The target is a nucleotidyltransferase domain protein from Treponema: MPPLAFSWYHKAMITEEIKRITEKIKEALDPERIYLFGSYARNEETEKSDYDFYVVVDEEKGNPLLLCDKAYSAIFDIQEKPCDVIVNHKSKFDIRKYRPTLEKTVANEGVLLYEKRS
The binder is an 83-residue minibinder, and its starting sequence is: QSLKEHLLKLLEEAKELFRSRLEKVGGEEALKKFMDRLNNVKKFIKEDDDDDDDNFYRRFHRIMSKIAVKHQKAMKEIKKKKQ

The two are predicted to dock like this:
């Protein structure tokens, strides 16, 4: 098995930049959850891979399209890699994660970066 | 209000962000290049009909996200030269 030092080194690099982006999205959207998915969540990333974030918001937060605009605006000054940000309501995510959808992939393969505790 | 009108508004807001950041560090040549890139995005928005709105919205932000990364790299290089 590859040494744990390699695994920790890889996580630490992703964790710092990903953590900063996660905090900006938290501040801007006040979401229920933020997932990392795609190549970085599968450990298949290259130097040219984009980050993929899925943001779950409560219905009271309003229109996911406008919230997605806010997310992109919030990370503009700090992003060092291209980011794909998807925002959807919790009700839509919770239903679709049980069907053959992107949300199922996010729920099964994604890394939960943040979850609001209430 | 149509998606195209919304994206054109977002593009103009992005232009102001690029301008404010690059002018602060004296990046006049870089600013010209980024404005040219953003004007090409404006043409892309105006010429695209018949796309699925969700797909079109995501393509716009993917393009803008890549430009934002190039902008961060340019900012770092300009600051490094002025040290």
């Amino acid at each position: 098995m590859p040494p744990l030092a390699f695994s920790w080194y890889h996580k630490a690099m992703i964790t710092e930049e990903i953590k900063r982006i996660t905090e900006k999205i938290k501040e801007a959207l006040d979401p229920e959850r933020i997932y990392l998915f795609g190549s970085y969540a599968r450990n298949e990333e290259t130097e040219k891979s984009d980050y993929d974030f899925y943001v779950v918001v409560d219905e009271e937060k309003g229109n996911p399209l406008l919230l997605c605009d806010k997310a992109y605006s919030a990370i503009f000054d700090i992003q060092e890699k291209p980011c794909d940000v998807i925002v959807n309501h919790k009700s839509k995510f919770d239903i679709r994660k049980y069907r053959p959808t992107l949300e199922k992939t996010v729920a099964n393969e994604g890394v939960l970066l943040y979850e609001k505790r209430s | 209000q149509s998606l195209k009108e919304h994206l054109l508004k977002l593009l103009e807001e992005a232009k102001e962000l690029f301008r404010s950041r690059l002018e602060k560090v004296g990046g006049e040549e870089a600013l010209k290049k980024f404005m040219d890139r953003l004007n090409n995005v404006k043409k892309f928005i105006k010429e695209d009909d018949d796309d699925d709105d969700d797909n079109f919205y995501r393509r716009f932000h993917r393009i803008m996200s890549k430009i934002a990364v190039k902008h961060q790299k340019a900012m770092k290089e300009i600051k490094k030269k002025k040290q």

The site on the target combines three surfaces. One helix offers Leu65, Leu66, Cys68, Asp69, Tyr72 and Phe76; the loop after it offers Asp77, Gln79 and Glu80; the strands beyond offer Lys81, Pro82, Cys83, Asp84 and Ile86. The site is thus a greasy strip edged with acids. In the starting design, two binder helices cover it. From helix 1, His6 and Leu10 reach Leu65 and Asp69, Leu17 and Phe18 rest on Phe76, and Arg21 pairs with Asp77. From helix 3, Tyr57 and His61 engage the target's helix, Arg58 and Arg62 pair with Asp84, Ser65 and Gln72 hydrogen-bond to the loop and strand, Ala68 and His71 touch Phe76, Lys66 and Val69 cover Pro82 and its neighbors, and Lys76 pairs with Glu80. Both the structures and the verdicts on binding below are a computational model's output, not laboratory measurements.

The first candidate carries Phe18Trp, in the middle of helix 1, and is probably a worse binder. Phe18 lies against the target's Phe76, and Trp18 does the same, so the aromatic contact survives. What disappears is the contact between the binder's His71 and that same Phe76. The larger ring may crowd its neighbor, though the contacts only suggest this. The parent sequence stays unchanged.

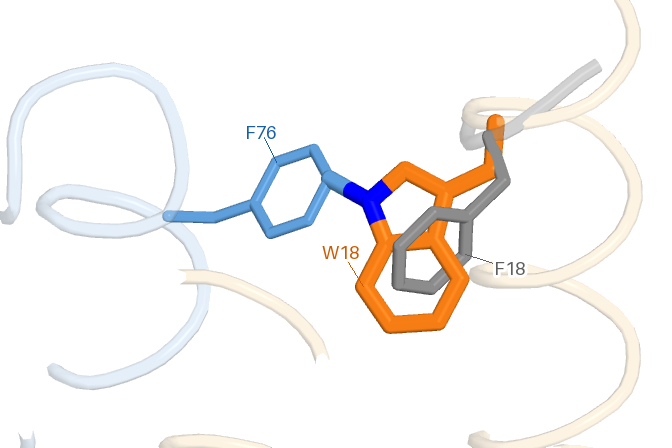
Binder edit Phe18Trp beside the target's Phe76, with the old side chain in gray, the new one in orange and the target residue in blue. Here and below, any dashes link polar atoms that lie close in one sampled model; the discussion ignores those that don't recur across predictions.

The second candidate combines His6Ile in helix 1 with Tyr57Ile and Val69Asp in helix 3. Owing to these edits, the complex is predicted to weaken greatly, and the parent sequence is kept. In the parent, His6 and Tyr57 both hydrogen-bond to the target's Asp69, while Val69 covers Glu80, Lys81 and Pro82. The model finds no reliable placement for the variant, so its new contacts cannot be read. Isoleucine's side chain cannot hydrogen-bond to Asp69, which probably contributes, but the three edits cannot be separated.

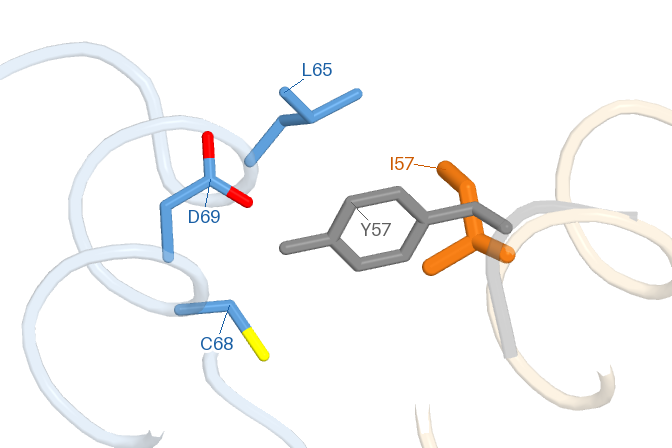
Binder edit Tyr57Ile, laid onto the earlier design's pose, near the target's Leu65, Cys68 and Asp69.

Next come three helix 1 edits, Leu3Phe, Leu17Phe and Phe18Val. Swapping them in is expected to leave a weaker binder of the target, so none is carried forward. Phe17 still rests on the target's Phe76, as Leu17 does, but Val18 has no steady contact where Phe18 has one, and Phe3 loses Leu3's marginal touch on Leu65. Elsewhere, His6 lets go of Leu65 and Asp69, while Arg21 and Ile67 of the binder gain contact with Phe76. A plausible reason is that valine offers too little surface at position 18, but the edits are not isolated.

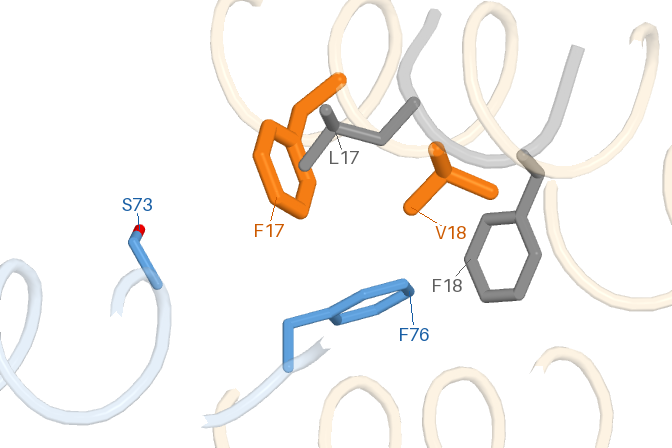
Binder edits Leu17Phe and Phe18Val near the target's Ser73 and Phe76.

Ser65Ile changes a small polar residue in helix 3. In the event of this edit, affinity for the target will probably decrease sharply, and the parent sequence stands. Ser65 hydrogen-bonds to the target's Gln79 and to the backbone of its Cys83. The model cannot place the isoleucine variant with confidence, but an aliphatic side chain can make neither bond, which is the likely cause.

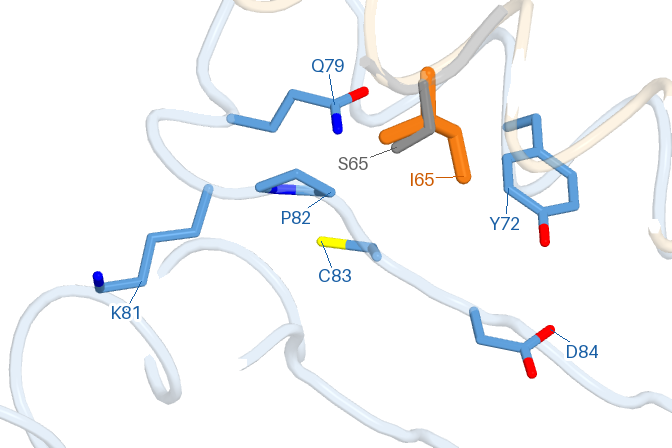
Binder edit Ser65Ile, laid onto the earlier design's pose, among the target's Tyr72, Gln79, Lys81, Pro82, Cys83 and Asp84.

Lys9Ser lies in helix 1. As a variant of the parent sequence, it is predicted to be an equally effective binder of the target, and it is not adopted. Neither Lys9 nor Ser9 has a steady contact with the target, so there is little at the interface for the edit to disturb.

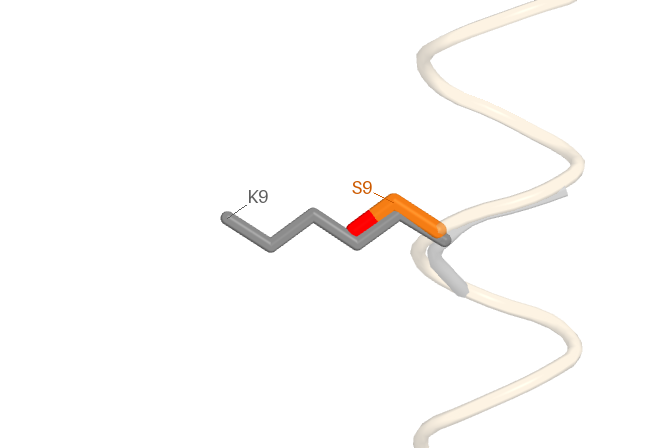
Binder edit Lys9Ser, with no target residue close enough to be drawn.

The Tyr57His variant, altered in helix 3, is a keeper, predicted to bind the target better, and it becomes the parent sequence. Tyr57 touches the target's Leu65, Cys68 and Asp69 and hydrogen-bonds to Asp69 and to the backbone of Leu65 and Asp69. His57 keeps Leu65, Cys68 and the bond to the Asp69 side chain but loses the backbone bonds. The binder's His61 gains contact with Asp69, while His6 loses Leu65. On balance, these contacts do not explain the gain.

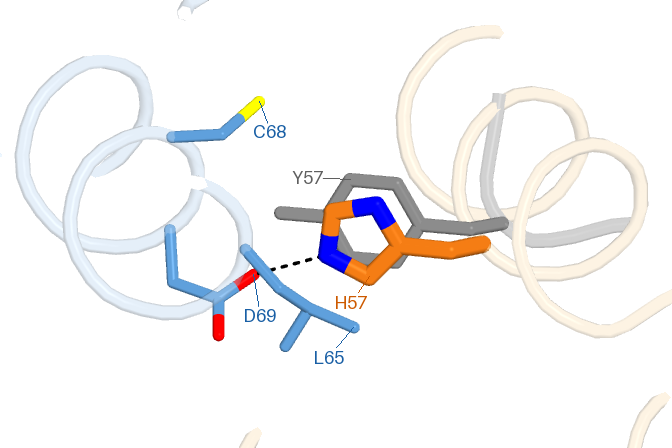
Binder edit Tyr57His near the target's Leu65, Cys68 and Asp69.

Ala68Trp, also in helix 3, is probably a neutral change, and the parent sequence is retained. Ala68 touches the target's Phe76 and Gln79; Trp68 keeps only Phe76. The binder's Phe18 and His71 lose their own contacts with Phe76, whereas Arg58 gains Ile86 and Arg62 packs against Asp84. The large ring seems to take over a surface its neighbors already use, so that gains and losses roughly cancel.

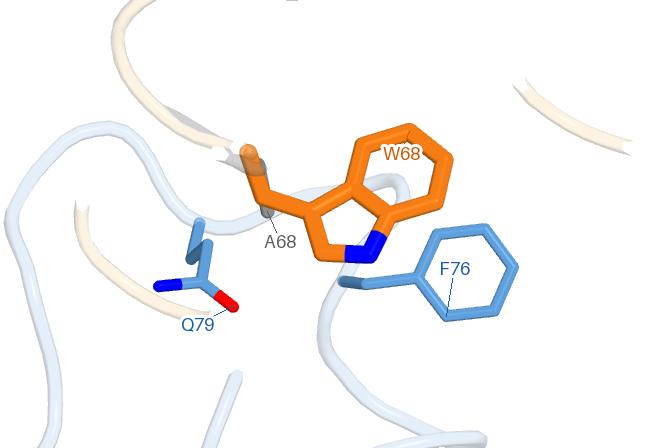
Binder edit Ala68Trp near the target's Phe76 and Gln79.

Lys66Glu reverses a charge in helix 3. Owing to this edit, the complex is predicted to weaken, and lysine stays. Both Lys66 and Glu66 lie against the target's Pro82, but with glutamate the binder's Arg58 loses its salt bridge with Asp84. A negative charge probably suits this acidic edge of the target poorly.

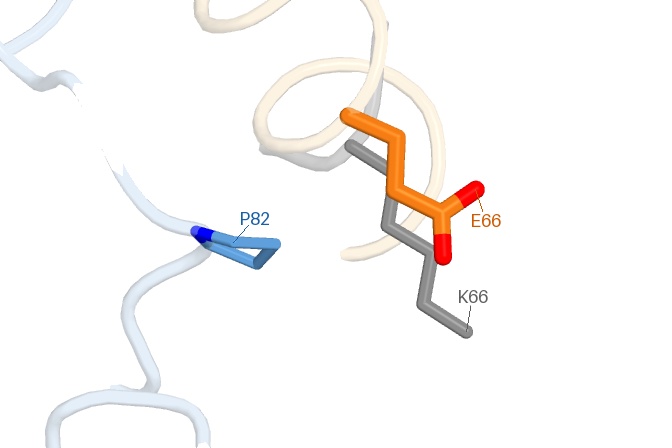
Binder edit Lys66Glu near the target's Pro82.

The next candidate joins three helix 3 edits: His61Met, Arg62Ala and His71Trp. Swapping them in is expected to leave a far weaker binder of the target, so all three are dropped. Met61 still touches the target's Asp69 and Tyr72 but loses His61's hydrogen bond to Asp69. Ala62 gives up salt bridges with Asp50 and Asp84. Trp71 keeps Phe76 and adds a hydrogen bond to Asp77. The lost polar and charged contacts may account for the drop, though this candidate alone cannot say which edit matters.

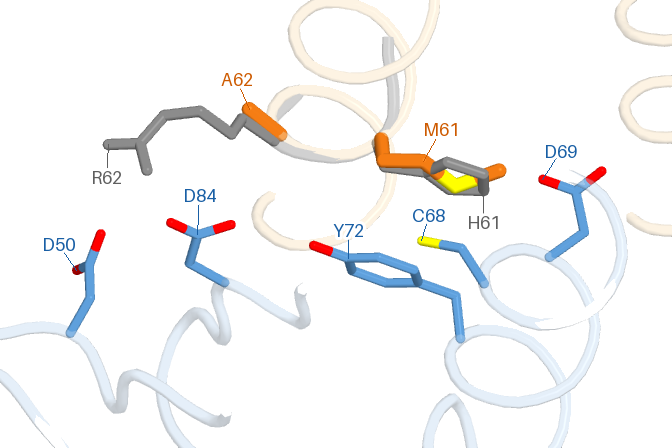
Binder edits His61Met and Arg62Ala near the target's Asp50, Cys68, Asp69, Tyr72 and Asp84.

Arg62Tyr tests one of those positions alone. In the event of this edit, affinity for the target will probably decrease, and the arginine is kept. Arg62 forms salt bridges with the target's Asp50 and Asp84; Tyr62 retains only a hydrogen bond to Asp50. The bulky, uncharged ring may simply suit this spot between two acids badly.

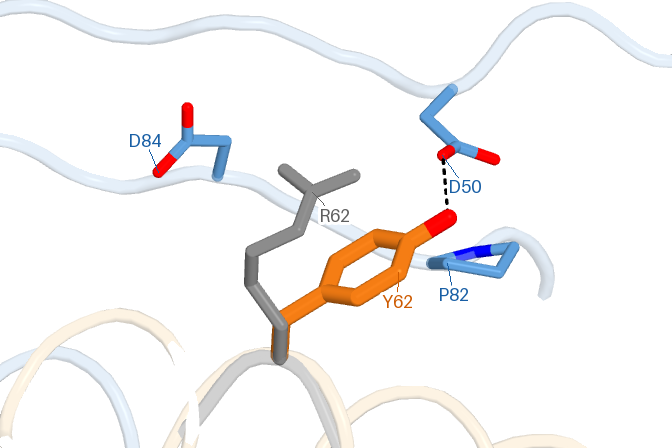
Binder edit Arg62Tyr near the target's Asp50, Pro82 and Asp84.

His57Trp returns to the center of the helix 3 contact. As a variant of the parent sequence, it is predicted to be a far weaker binder of the target, and it is set aside. Trp57 still touches Leu65 and hydrogen-bonds to Asp69, yet it loses the target's Cys68, and the binder's Arg62 loses its salt bridge with Asp84. Tryptophan is probably too large here.

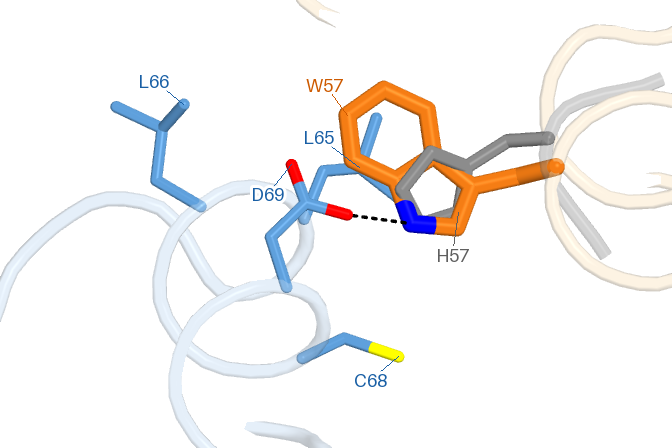
Binder edit His57Trp near the target's Leu65, Leu66, Cys68 and Asp69.

The Arg62Ala variant, now on its own, brings no gain and no loss in predicted binding, and the parent sequence keeps its arginine. Ala62 has no steady contact, so the salt bridges with the target's Asp50 and Asp84 vanish at little apparent cost. This suggests that the trouble with Tyr62 comes from the tyrosine itself more than from the missing charge, and that Arg62Ala alone does not account for the earlier triple edit's fall.

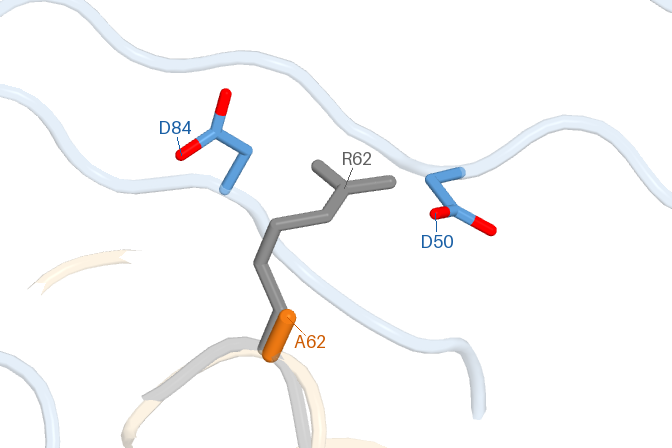
Binder edit Arg62Ala near the target's Asp50 and Asp84.

His6Leu in helix 1 is then combined with Ser65Met and Gln72Ile in helix 3, and the result is probably a much worse binder; the parent sequence remains. All three original residues hydrogen-bond to the target: His6 to Asp69, Ser65 to Gln79 and the backbone of Cys83, and Gln72 to the backbone of Asp77. The model settles on no dependable pose for the variant. Three hydrophobic side chains in place of polar ones probably leave those partners unsatisfied, although the share of each edit is unknown.

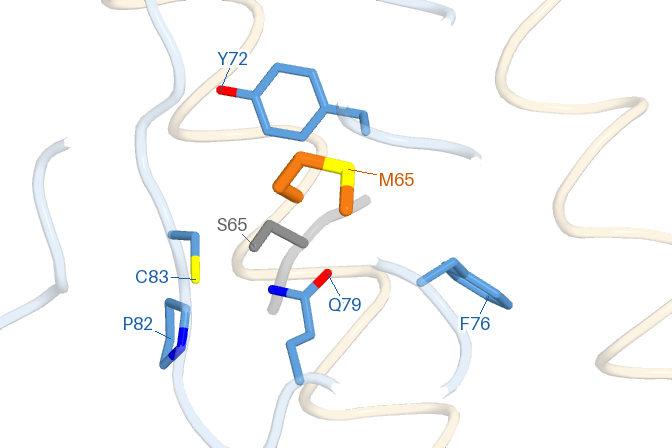
Binder edit Ser65Met near the target's Tyr72, Phe76, Gln79, Pro82 and Cys83.

Leu3Ile is a subtle swap near the start of helix 1. Owing to this edit, the complex is predicted to strengthen, and Ile3 joins the parent sequence. Leucine and isoleucine alike only graze the target's Leu65. The one other change is that the binder's Arg58 now lies against Ile86. Such small differences do not really explain the improvement.

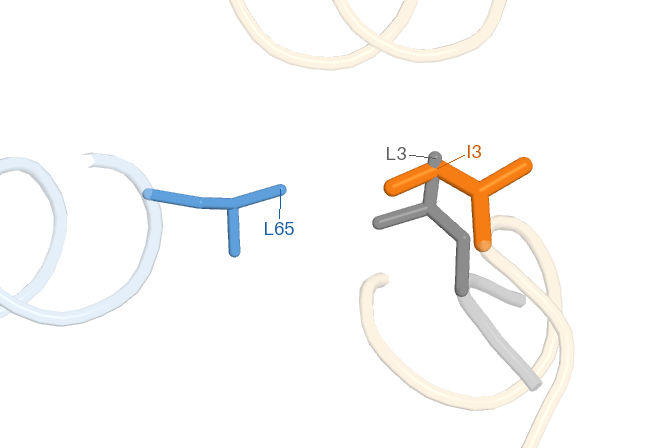
Binder edit Leu3Ile near the target's Leu65.

The following candidate makes three edits in helix 3: His57Tyr, which restores the original tyrosine, His61Arg and His71Phe. Swapping them in is expected to leave a stronger binder of the target, and all three enter the parent sequence. Tyr57 keeps Leu65, Cys68 and the hydrogen bond to Asp69, and adds one to that residue's backbone. Arg61 replaces a hydrogen bond to Asp69 with a salt bridge and still covers Tyr72. Phe71 stays on Phe76. The new pairing of opposite charges is a likely contributor, but the edits are not tested singly.

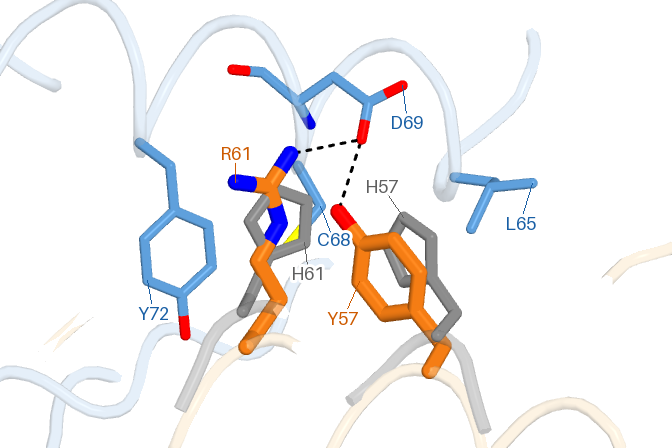
Binder edits His57Tyr and His61Arg near the target's Leu65, Cys68, Asp69 and Tyr72.

The last candidate is Gln72Asn, toward the end of helix 3. In the event of this edit, affinity for the target will probably stay put, and glutamine is kept. Asn72 preserves the hydrogen bond to the backbone of the target's Phe76 and adds one to that of Gln79, but it loses contact with Asp77, and the binder's Arg62 loses its salt bridge with Asp84. The shorter amide remains polar, which may be why little changes.

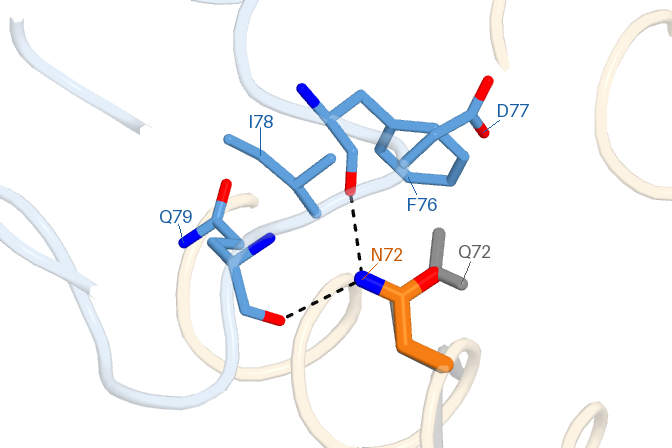
Binder edit Gln72Asn near the target's Phe76, Asp77, Ile78 and Gln79.

The best design overall is therefore the parent sequence as it stood before Gln72Asn. It differs from the start by Leu3Ile, His61Arg and His71Phe, and is predicted to bind far better than the start: QSIKEHLLKLLEEAKELFRSRLEKVGGEEALKKFMDRLNNVKKFIKEDDDDDDDNFYRRFRRIMSKIAVKFQKAMKEIKKKKQ

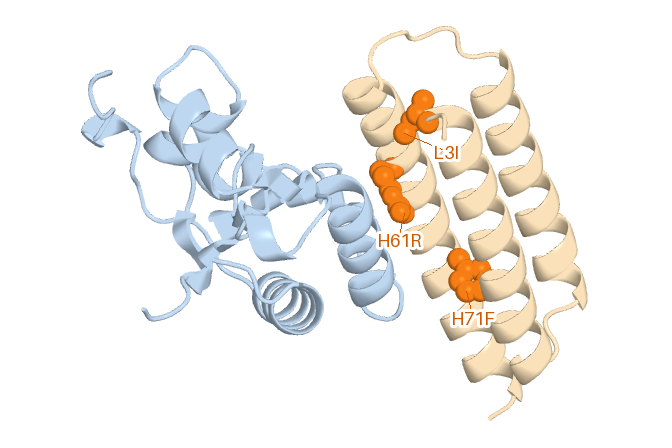
The whole final complex, with the target in pale blue, the binder in pale orange and the side chains that differ from the start as orange spheres.

For this target, the predictions favor a binder that matches both the greasy strip and its acidic edge. At position 57, against Leu65, Cys68 and Asp69, they favor a medium-sized aromatic ring that can also hydrogen-bond: histidine and tyrosine both appear in improved designs, while tryptophan falls far behind. At 61, arginine suits Asp69 and Tyr72, though its benefit is seen only alongside other edits. Position 65 calls for a small polar residue; isoleucine alone is strongly disfavored, and methionine appears only in a failed combination. Around Phe76, phenylalanine is favored at 18 over tryptophan, and phenylalanine at 71 is compatible with the best design. Position 72 tolerates either amide, and position 66 favors lysine over glutamate. Position 62 is more forgiving, accepting arginine or alanine but not tyrosine. What to avoid is added negative charge beside the target's acids, oversized rings where a smaller one already fits, and greasy side chains in place of those that hydrogen-bond to Gln79 and Cys83.